Engineer: We have a nanobody and its target, a HicB-like antitoxin from a Clostridiales bacterium.

Target: MKKFTYPAVLFYDDEEKCYIIAMFDIGLVTSGETVEQAHNNAREMLDAYLECAYAFETDIPEPSSFDIVCKTHPKEMCVLVESTLNDKNKAV

Starting nanobody: QVQLQESGGGLVQAGGSLRLSCAASGSSASRGIRTWYRQAPGKQREWVATMFSRGQAFYASSVEGRFTLSRDNAKNTVYLQMNSLKPEDTAVYYCNLFRKRGMYWGQGTQVTVSS

Modelled complex:
């Protein structure tokens, strides 16, 4: 399985009382009690998305430029979310 | 429990406009993140647009500049204004609510754009 890295925005949501992280290229949104938890949850969600996409032969969107995401979201933290499927499989 | 109801779909000519509504009801229905997805026949569900609880809106590149999200907090409703519609926008449009404790989906509303 191919490894993918997507740009994401991360911020604290006062109404939900948690950190929100979103990967807009694939339309995935999740949360966490901490920045680290939100990022880890996003990576898990990305891995699940990719497993489903491969199983159903769904097109996987190309990641947007990190710089462009940061410029269009100046009030949010920008991070990269990298899939772990390649690492878990220990490709030889 | 949260219930989502989409409305405002229909048949429209290319270049026309529609406004979809996603009304939420139930406890804490005014909270959370609202997302529109669409699914054309024989295709996978595609992300369209997201509104965060703070009111920031983000759009897929295929619809940016043509579609606009807005919100009426008193009615717990998010609107998707769709302008300059193309036949490629033909799909069932689904509303999703994401909250800390889970996701909720509407039943969908059909949008058909004729050439």
């Amino acid at each position: 399985m191919k490894k993918f890295t997507y740009p994401a925005v991360l911020f604290y949501d006062d109404e939900e009382k948690c950190y929100i992280i979103a990967m807009f290229d694939i339309g995935l949104v999740t949360s966490g009690e901490t920045v680290e938890q939100a990022h880890n949850n996003a990576r898990e969600m990305l891995d699940a998305y990719l497993e489903c996409a491969y199983a159903f032969e769904t097109d996987i969107p190309e990641p947007s430029s990190f710089d462009i995401v940061c410029k269009t979201h100046p009030k949010e933290m920008c991070v990269l979310v990298e899939s772990t499927l390649n690492d878990k499989n220990k490709a030889v | 429990q949260v219930q989502l109801q989409e409305s405002g779909g229909g048949l429209v000519q290319a270049g026309g406009s529609l406004r979809l509504s996603c009304a939420a009801s139930g406890s804490s229905a005014s909270r959370g993140i609202r997302t529109w997805y669409r699914q054309a026949p024989g295709k996978q569900r595609e992300w369209v647009a997201t509104m965060f609880s703070r009111g920031q809106a983000f759009y897929a590149s295929s619809v940016e500049g043509r579609f606009t999200l807005s919100r009426d907090n008193a009615k717990n409703t998010v609107y998707l204004q769709m302008n300059s519609l193309k036949p490629e926008d033909t799909a069932v449009y689904y509303c999703n609510l994401f909250r800390k404790r889970g996701m909720y989906w509407g039943q969908g509303t059909q949008v058909t754009v004729s050439s």

How does it sit?

Analyst: All structures and binding effects here are computed, not measured. Numbering is sequential along each chain, with no antibody scheme. In CDR2, the binder's Phe52 rests against target Phe11, Ile20, Ala22 and Phe24, while Ser53 and Gln56 hydrogen-bond to target Asp13 and Glu76. CDR1 lies beside target Glu15 and Glu16, and Phe98 in CDR3 covers target Val29 and Thr30. The binder's framework joins in through Tyr37, Gln44 and Trp47.

Engineer: Is R31G/F52L/R99L/K100N worth making?

Analyst: Probably not; binding is predicted to fall, and the variant finds no reliable pose. Leucine shrinks the binder's aromatic contact with target Phe11 and Phe24, while the other substitutions remove three positive charges near target Glu16. Either change could hurt.

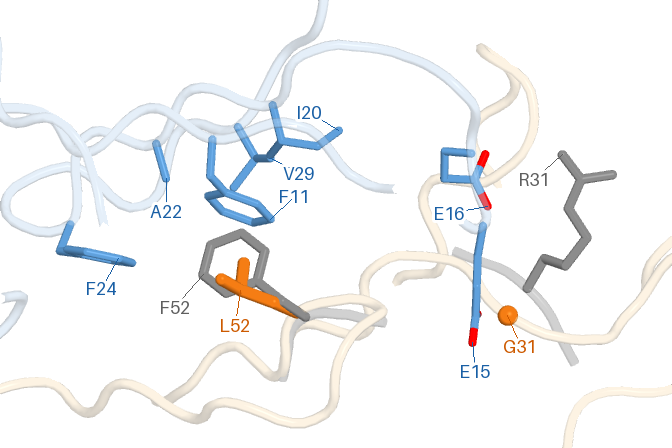
F52L and R31G laid onto the earlier pose near target Phe11, Glu15, Glu16 and Phe24, with old side chains gray, new ones orange and target residues blue. The close-ups each come from a single predicted structure, whose polar contacts are dashed; the text goes by what most predictions agree on, which may be fewer bonds.

Engineer: Does R31M/R54E/F58L/F98L strengthen binding?

Analyst: No, predicted binding gets weaker, and the placement becomes uncertain. The binder gives up rings that lay against target Phe24 and His73, and against Val29 and Thr30. It also trades Arg54, which touched target Phe11, for an acid near an acidic loop. These effects can't be separated.

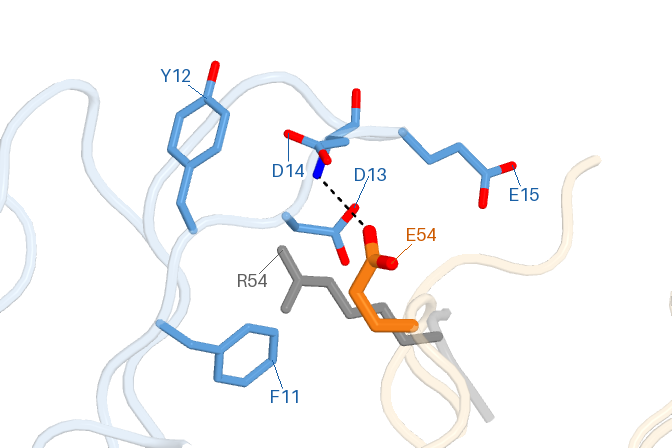
R54E beside target Phe11, Asp13, Asp14 and Glu15.

Engineer: Is binding preserved, improved or reduced following F52L/S53F/F98S/K100P?

Analyst: Reduced, by the prediction, with no dependable fit. Phenylalanine can't make the side-chain hydrogen bond that binder Ser53 offers target Asp13, serine offers little to cover target Val29, and proline constrains the CDR3 backbone. No single culprit emerges.

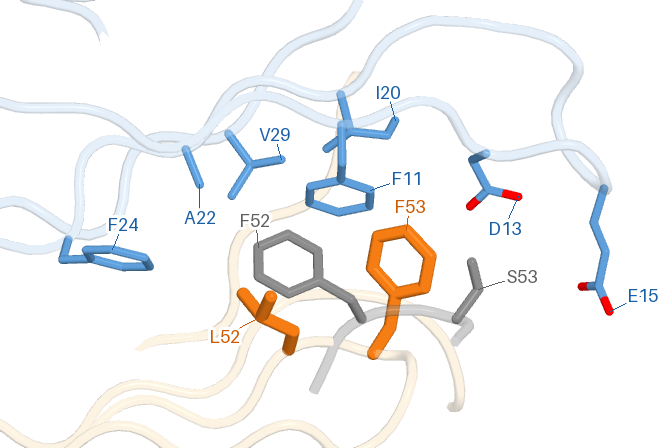
F52L and S53F near target Phe11, Asp13, Glu15 and Phe24.

Engineer: Would Q56E/F58H/K100R count as affinity-maturing?

Analyst: No, predicted affinity stays flat. Binder Lys100 only grazed the target, whereas Arg100 contacts its Glu16, Lys17 and Cys18 and forms a salt bridge with Glu33. Binder His58 keeps the old packing and adds a hydrogen bond to target His73. But binder Glu56 replaces a hydrogen bond to target Glu76 with a like charge, perhaps cancelling those gains. The start remains the running best.

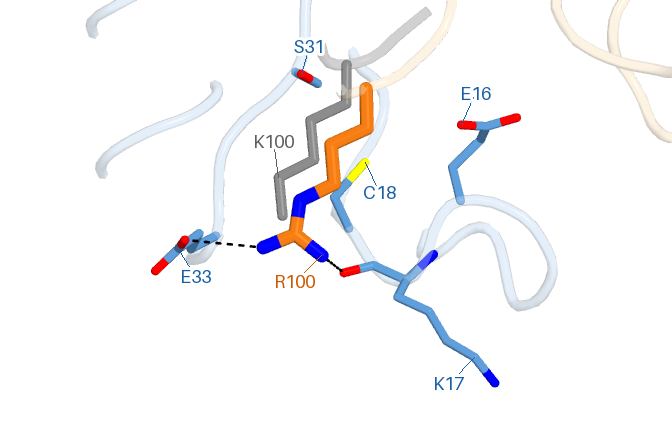
K100R among target Glu16, Lys17, Cys18 and Glu33.

Engineer: With Q56M, would you expect a stronger or weaker binder?

Analyst: Neither; it is predicted to be comparable. Binder Met56 exchanges the hydrogen bond to target Glu76 for packing against Glu76 and Phe11. That looks like an even trade, and it isn't carried forward.

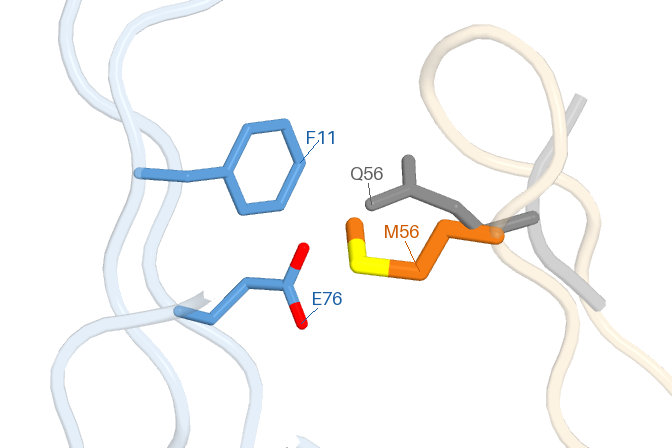
Q56M next to target Phe11 and Glu76.

Engineer: I'm thinking about R31Q/R54D/F98R/R99E. Worth it?

Analyst: Probably not; weaker binding is expected, and no convincing complex forms. The binder loses three arginines and gains two acids around the target's acidic loop, which runs from Asp13 to Glu16. It also puts a charge where its Phe98 covered target Val29. Both seem poor chemical matches.

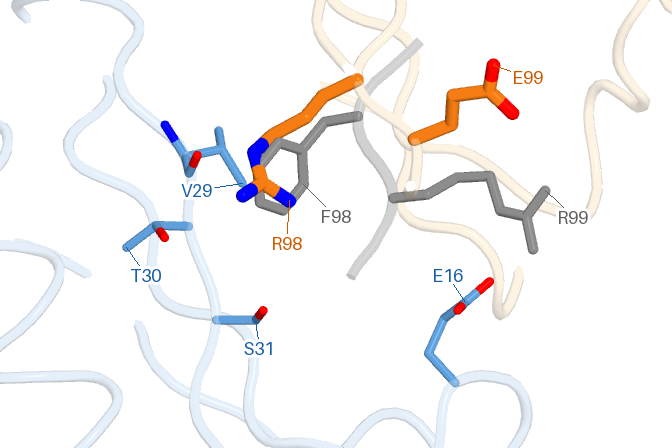
F98R and R99E near target Glu16, Val29, Thr30 and Ser31.

Engineer: Does R31N alone strengthen binding?

Analyst: No, modelled binding weakens, and the pose is no longer well defined. Binder Arg31 only brushed target Glu15 and Glu16, so direct contacts explain little. Its positive charge may attract that loop even without close packing.

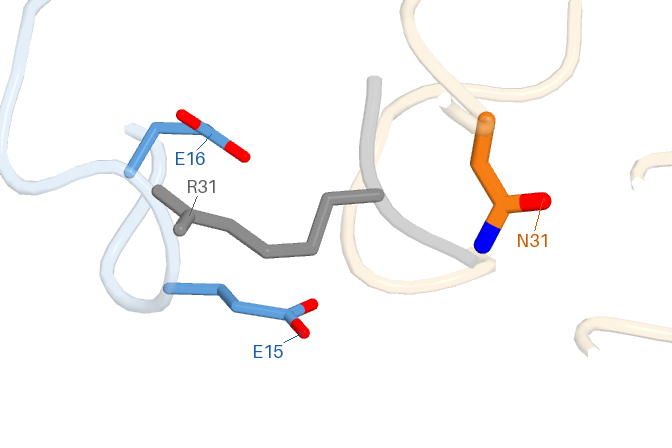
R31N beside target Glu15 and Glu16.

Engineer: Does R31K/F52K/Q56E preserve, improve or reduce binding?

Analyst: It improves predicted binding greatly, and all three enter the running best. Binder Lys52 gives up part of the phenylalanine's hydrophobic patch but still lies against target Phe11, and forms a salt bridge with Glu76. Binder Glu56 pairs with target Lys75, though it remains close to Glu76; the new lysine may offset that repulsion. Binder Lys31 stays positive and just reaches target Glu16.

The pose also shifts. Binder Tyr37 and Trp47 lose contacts with target Gly27, Trp47 gains His73, and binder Gln44 moves its packing from target Thr58 to Pro61. Binder Ser53 adds a backbone hydrogen bond to target Asp13. The credit belongs to the combination.

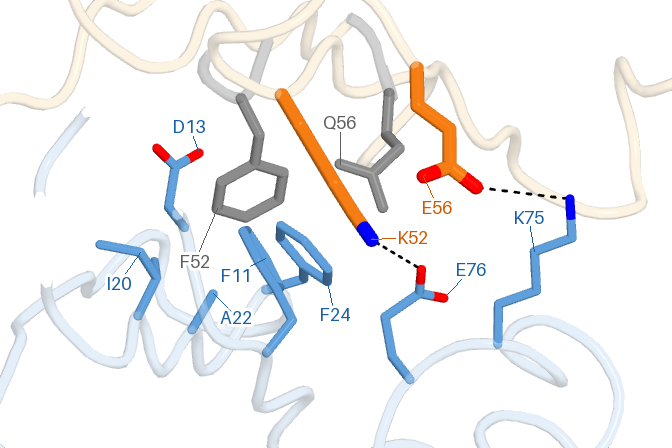
F52K and Q56E near target Phe11, Phe24, Lys75 and Glu76.

Engineer: Would A29S/K31R/K52S/K100R mature affinity?

Analyst: No, predicted affinity erodes sharply, with no settled pose. Binder Ala29 had no steady contact, Lys31 barely any, and Lys100 bonded to target Glu16 and touched Cys18. Since both arginine swaps conserve charge, I suspect K52S: serine is too short and uncharged to replace the bridge to target Glu76. It isn't isolated, though.

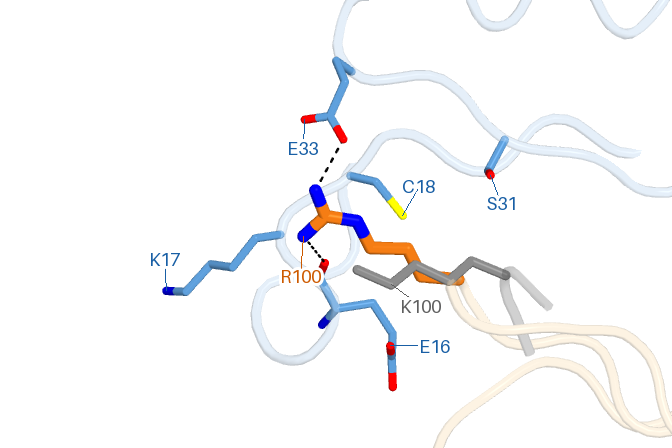
K100R near target Glu16, Lys17, Cys18 and Glu33.

Engineer: Would G32N/R54S/Y59D give a stronger or weaker binder?

Analyst: Weaker, by the prediction. In the running best, binder Arg54 forms a salt bridge with target Asp14, while Gly32 and Tyr59 skim target Glu16 and Thr72. None of the replacements holds a steady contact. Binder Lys31 and Ile33 pick up some packing, but Trp47, Lys52 and Ser53 each lose an interaction. The missing bridge plausibly contributes.

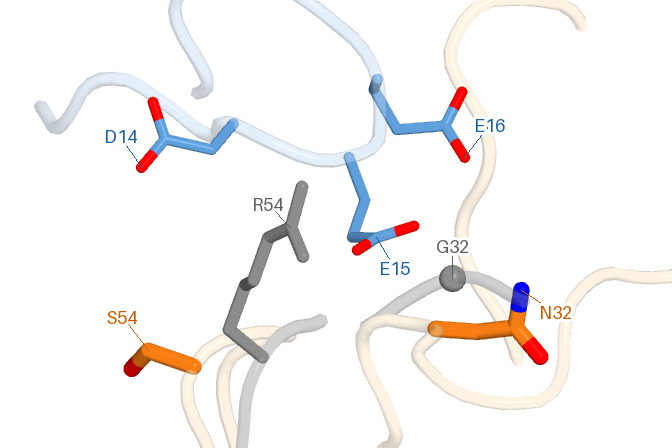
R54S and G32N beside target Asp14, Glu15 and Glu16.

Engineer: Is R99N worth trying?

Analyst: Probably not; a large fall in binding is predicted, and the nanobody can't be placed with confidence. In the running best, binder Arg99 lies against target Glu16 and forms a salt bridge with it. Asparagine is shorter and neutral, so this single substitution suggests that positive charge matters here.

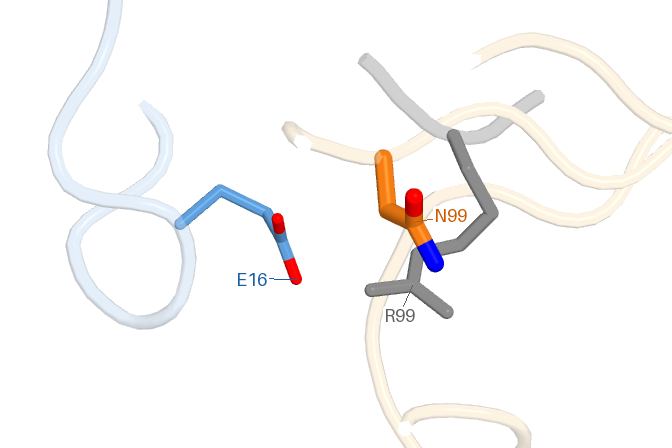
R99N next to target Glu16.

Engineer: Does F98W strengthen binding?

Analyst: Yes, predicted binding becomes much stronger, and Trp98 joins the running best. The binder's phenylalanine covered target Ile20, Val29, Thr30 and Ser31. Tryptophan keeps these, reaches Glu16 and hydrogen-bonds to the Val29 backbone. A broader ring with an NH donor seems well suited to this strand surface. Binder Gln44 also gains a hydrogen bond to the target's Glu62 backbone, and Trp47 reaches target Thr72.

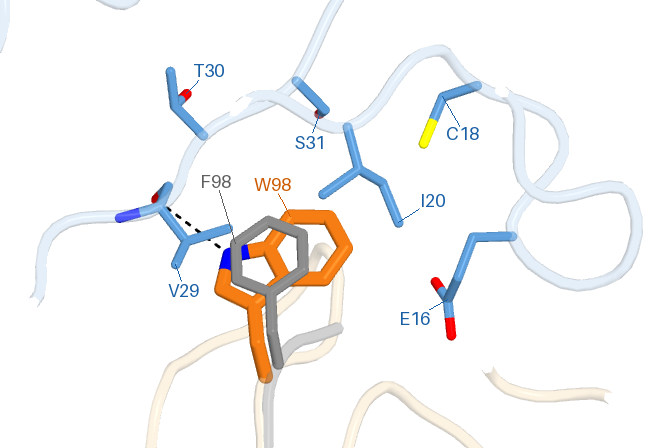
F98W with target Glu16, Ile20, Val29, Thr30 and Ser31.

Engineer: Is binding preserved, improved or reduced after S53W?

Analyst: Heavily reduced in the prediction, with no trustworthy pose. Binder Ser53 hydrogen-bonds to target Asp13 through both backbone and side chain, and sits against Glu15. Tryptophan removes the hydroxyl and probably crowds the loop, as phenylalanine may have done earlier.

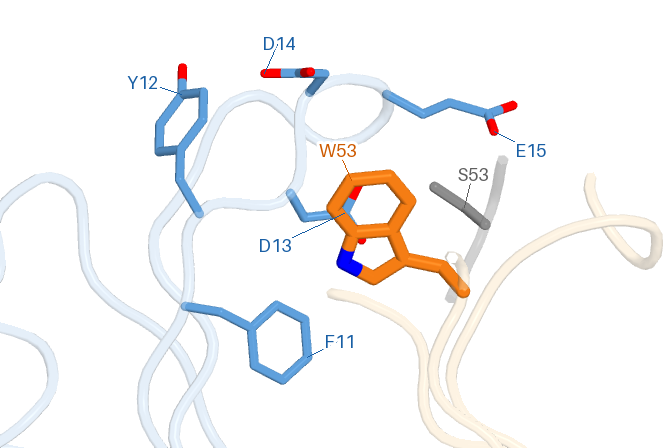
S53W near target Asp13, Asp14 and Glu15.

Engineer: Would you call G32L affinity-maturing?

Analyst: No, computed affinity drops steeply, and the binding mode becomes unclear. Binder Gly32 hardly touches target Glu16, so lost contacts don't account for it. CDR1 may need glycine's small size or backbone freedom, which would also fit the earlier design carrying asparagine there.

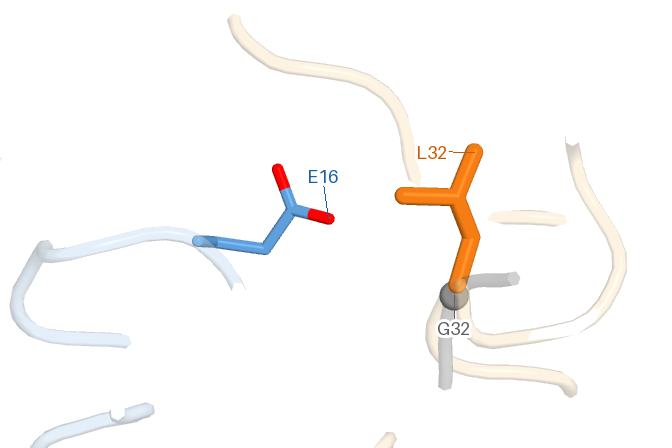
G32L beside target Glu16.

Engineer: Does A29S/K31R/R99K/K100E make a stronger or weaker binder?

Analyst: Stronger, as predicted, and all four pass into the running best. Binder Arg31 turns a faint contact with target Glu15 into a salt bridge, while Ser29, like the alanine, has no steady contact. Binder Lys99 loses the bridge to target Glu16 but stays positive, so charge may matter more there than the bridge itself. Binder Glu100 keeps a backbone hydrogen bond to Glu16 but leaves target Cys18.

Binder Trp98 now touches Cys18 and releases target Thr30, while binder Met103 and Trp105 gain packing on target Leu28 and Gly27. No one substitution can claim the gain.

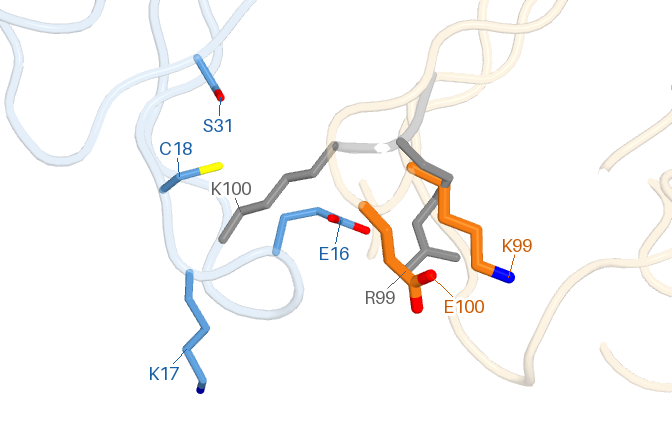
K100E and R99K near target Glu16, Lys17, Cys18 and Ser31.

Engineer: And K52N/E56M/M103Q, worth it?

Analyst: Probably not; binding is predicted to fall a long way, leaving no credible pose. The binder loses the charges that paired with target Glu76 and Lys75, and a polar glutamine replaces its methionine against target Leu28 and Val29. Any of these could contribute.

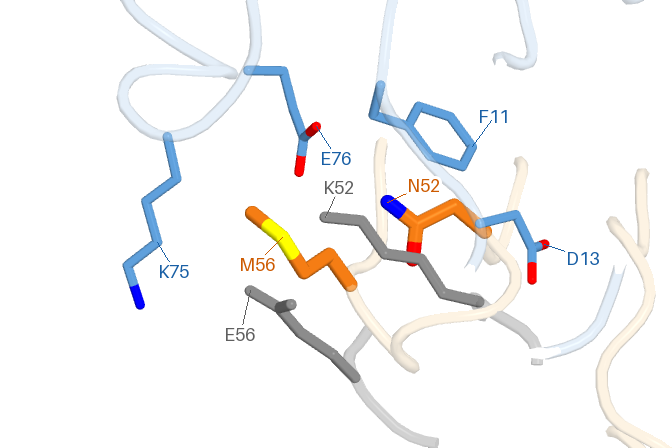
K52N and E56M near target Phe11, Lys75 and Glu76.

Engineer: Which design is best overall?

Analyst: The one carrying A29S/F52K/Q56E/F98W/R99K/K100E, with the binder's original Arg31 restored. It is predicted to bind far better than the start, with a confidently modelled interface.

Final nanobody: QVQLQESGGGLVQAGGSLRLSCAASGSSSSRGIRTWYRQAPGKQREWVATMKSRGEAFYASSVEGRFTLSRDNAKNTVYLQMNSLKPEDTAVYYCNLWKERGMYWGQGTQVTVSS

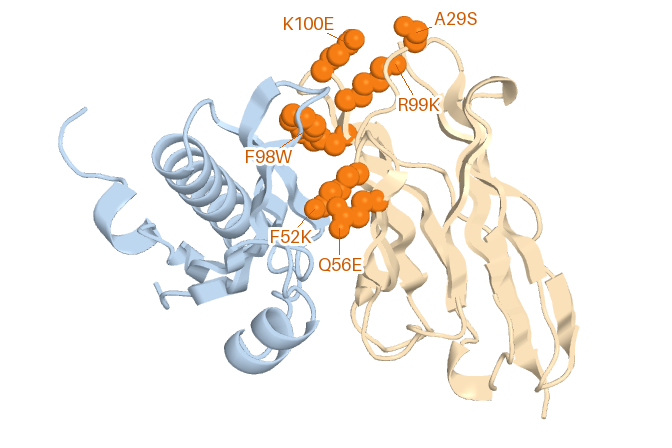
The whole final complex, with the target pale blue, the binder pale orange and side chains that differ from the start as orange spheres.

Engineer: So what does this target want from a binder?

Analyst: The predictions favor positive charge around its acidic loop: binder Arg31 toward target Glu15, Arg54 toward Asp14, and lysine or arginine at binder position 99 near Glu16. More positive charge isn't always needed, since binder position 100 accepts glutamate and bonds through its backbone. Beside that loop, they favor keeping the binder's Gly32 and its small, hydrogen-bonding Ser53.

They also favor binder Lys52 and Glu56 together, opposite target Glu76 and Lys75, and a broad aromatic, Trp98, over target Cys18, Ile20 and Val29. Binder Tyr37, Trp47 and Phe58 surround target Phe24, while Met103 covers target Leu28 and Val29, though these were never changed singly.

The clearest things to avoid are bulk at binder positions 32 and 53 and loss of positive charge at 31 or 99. Removing Lys52 or Arg54 also looks unfavorable, although that evidence comes only from combined substitutions.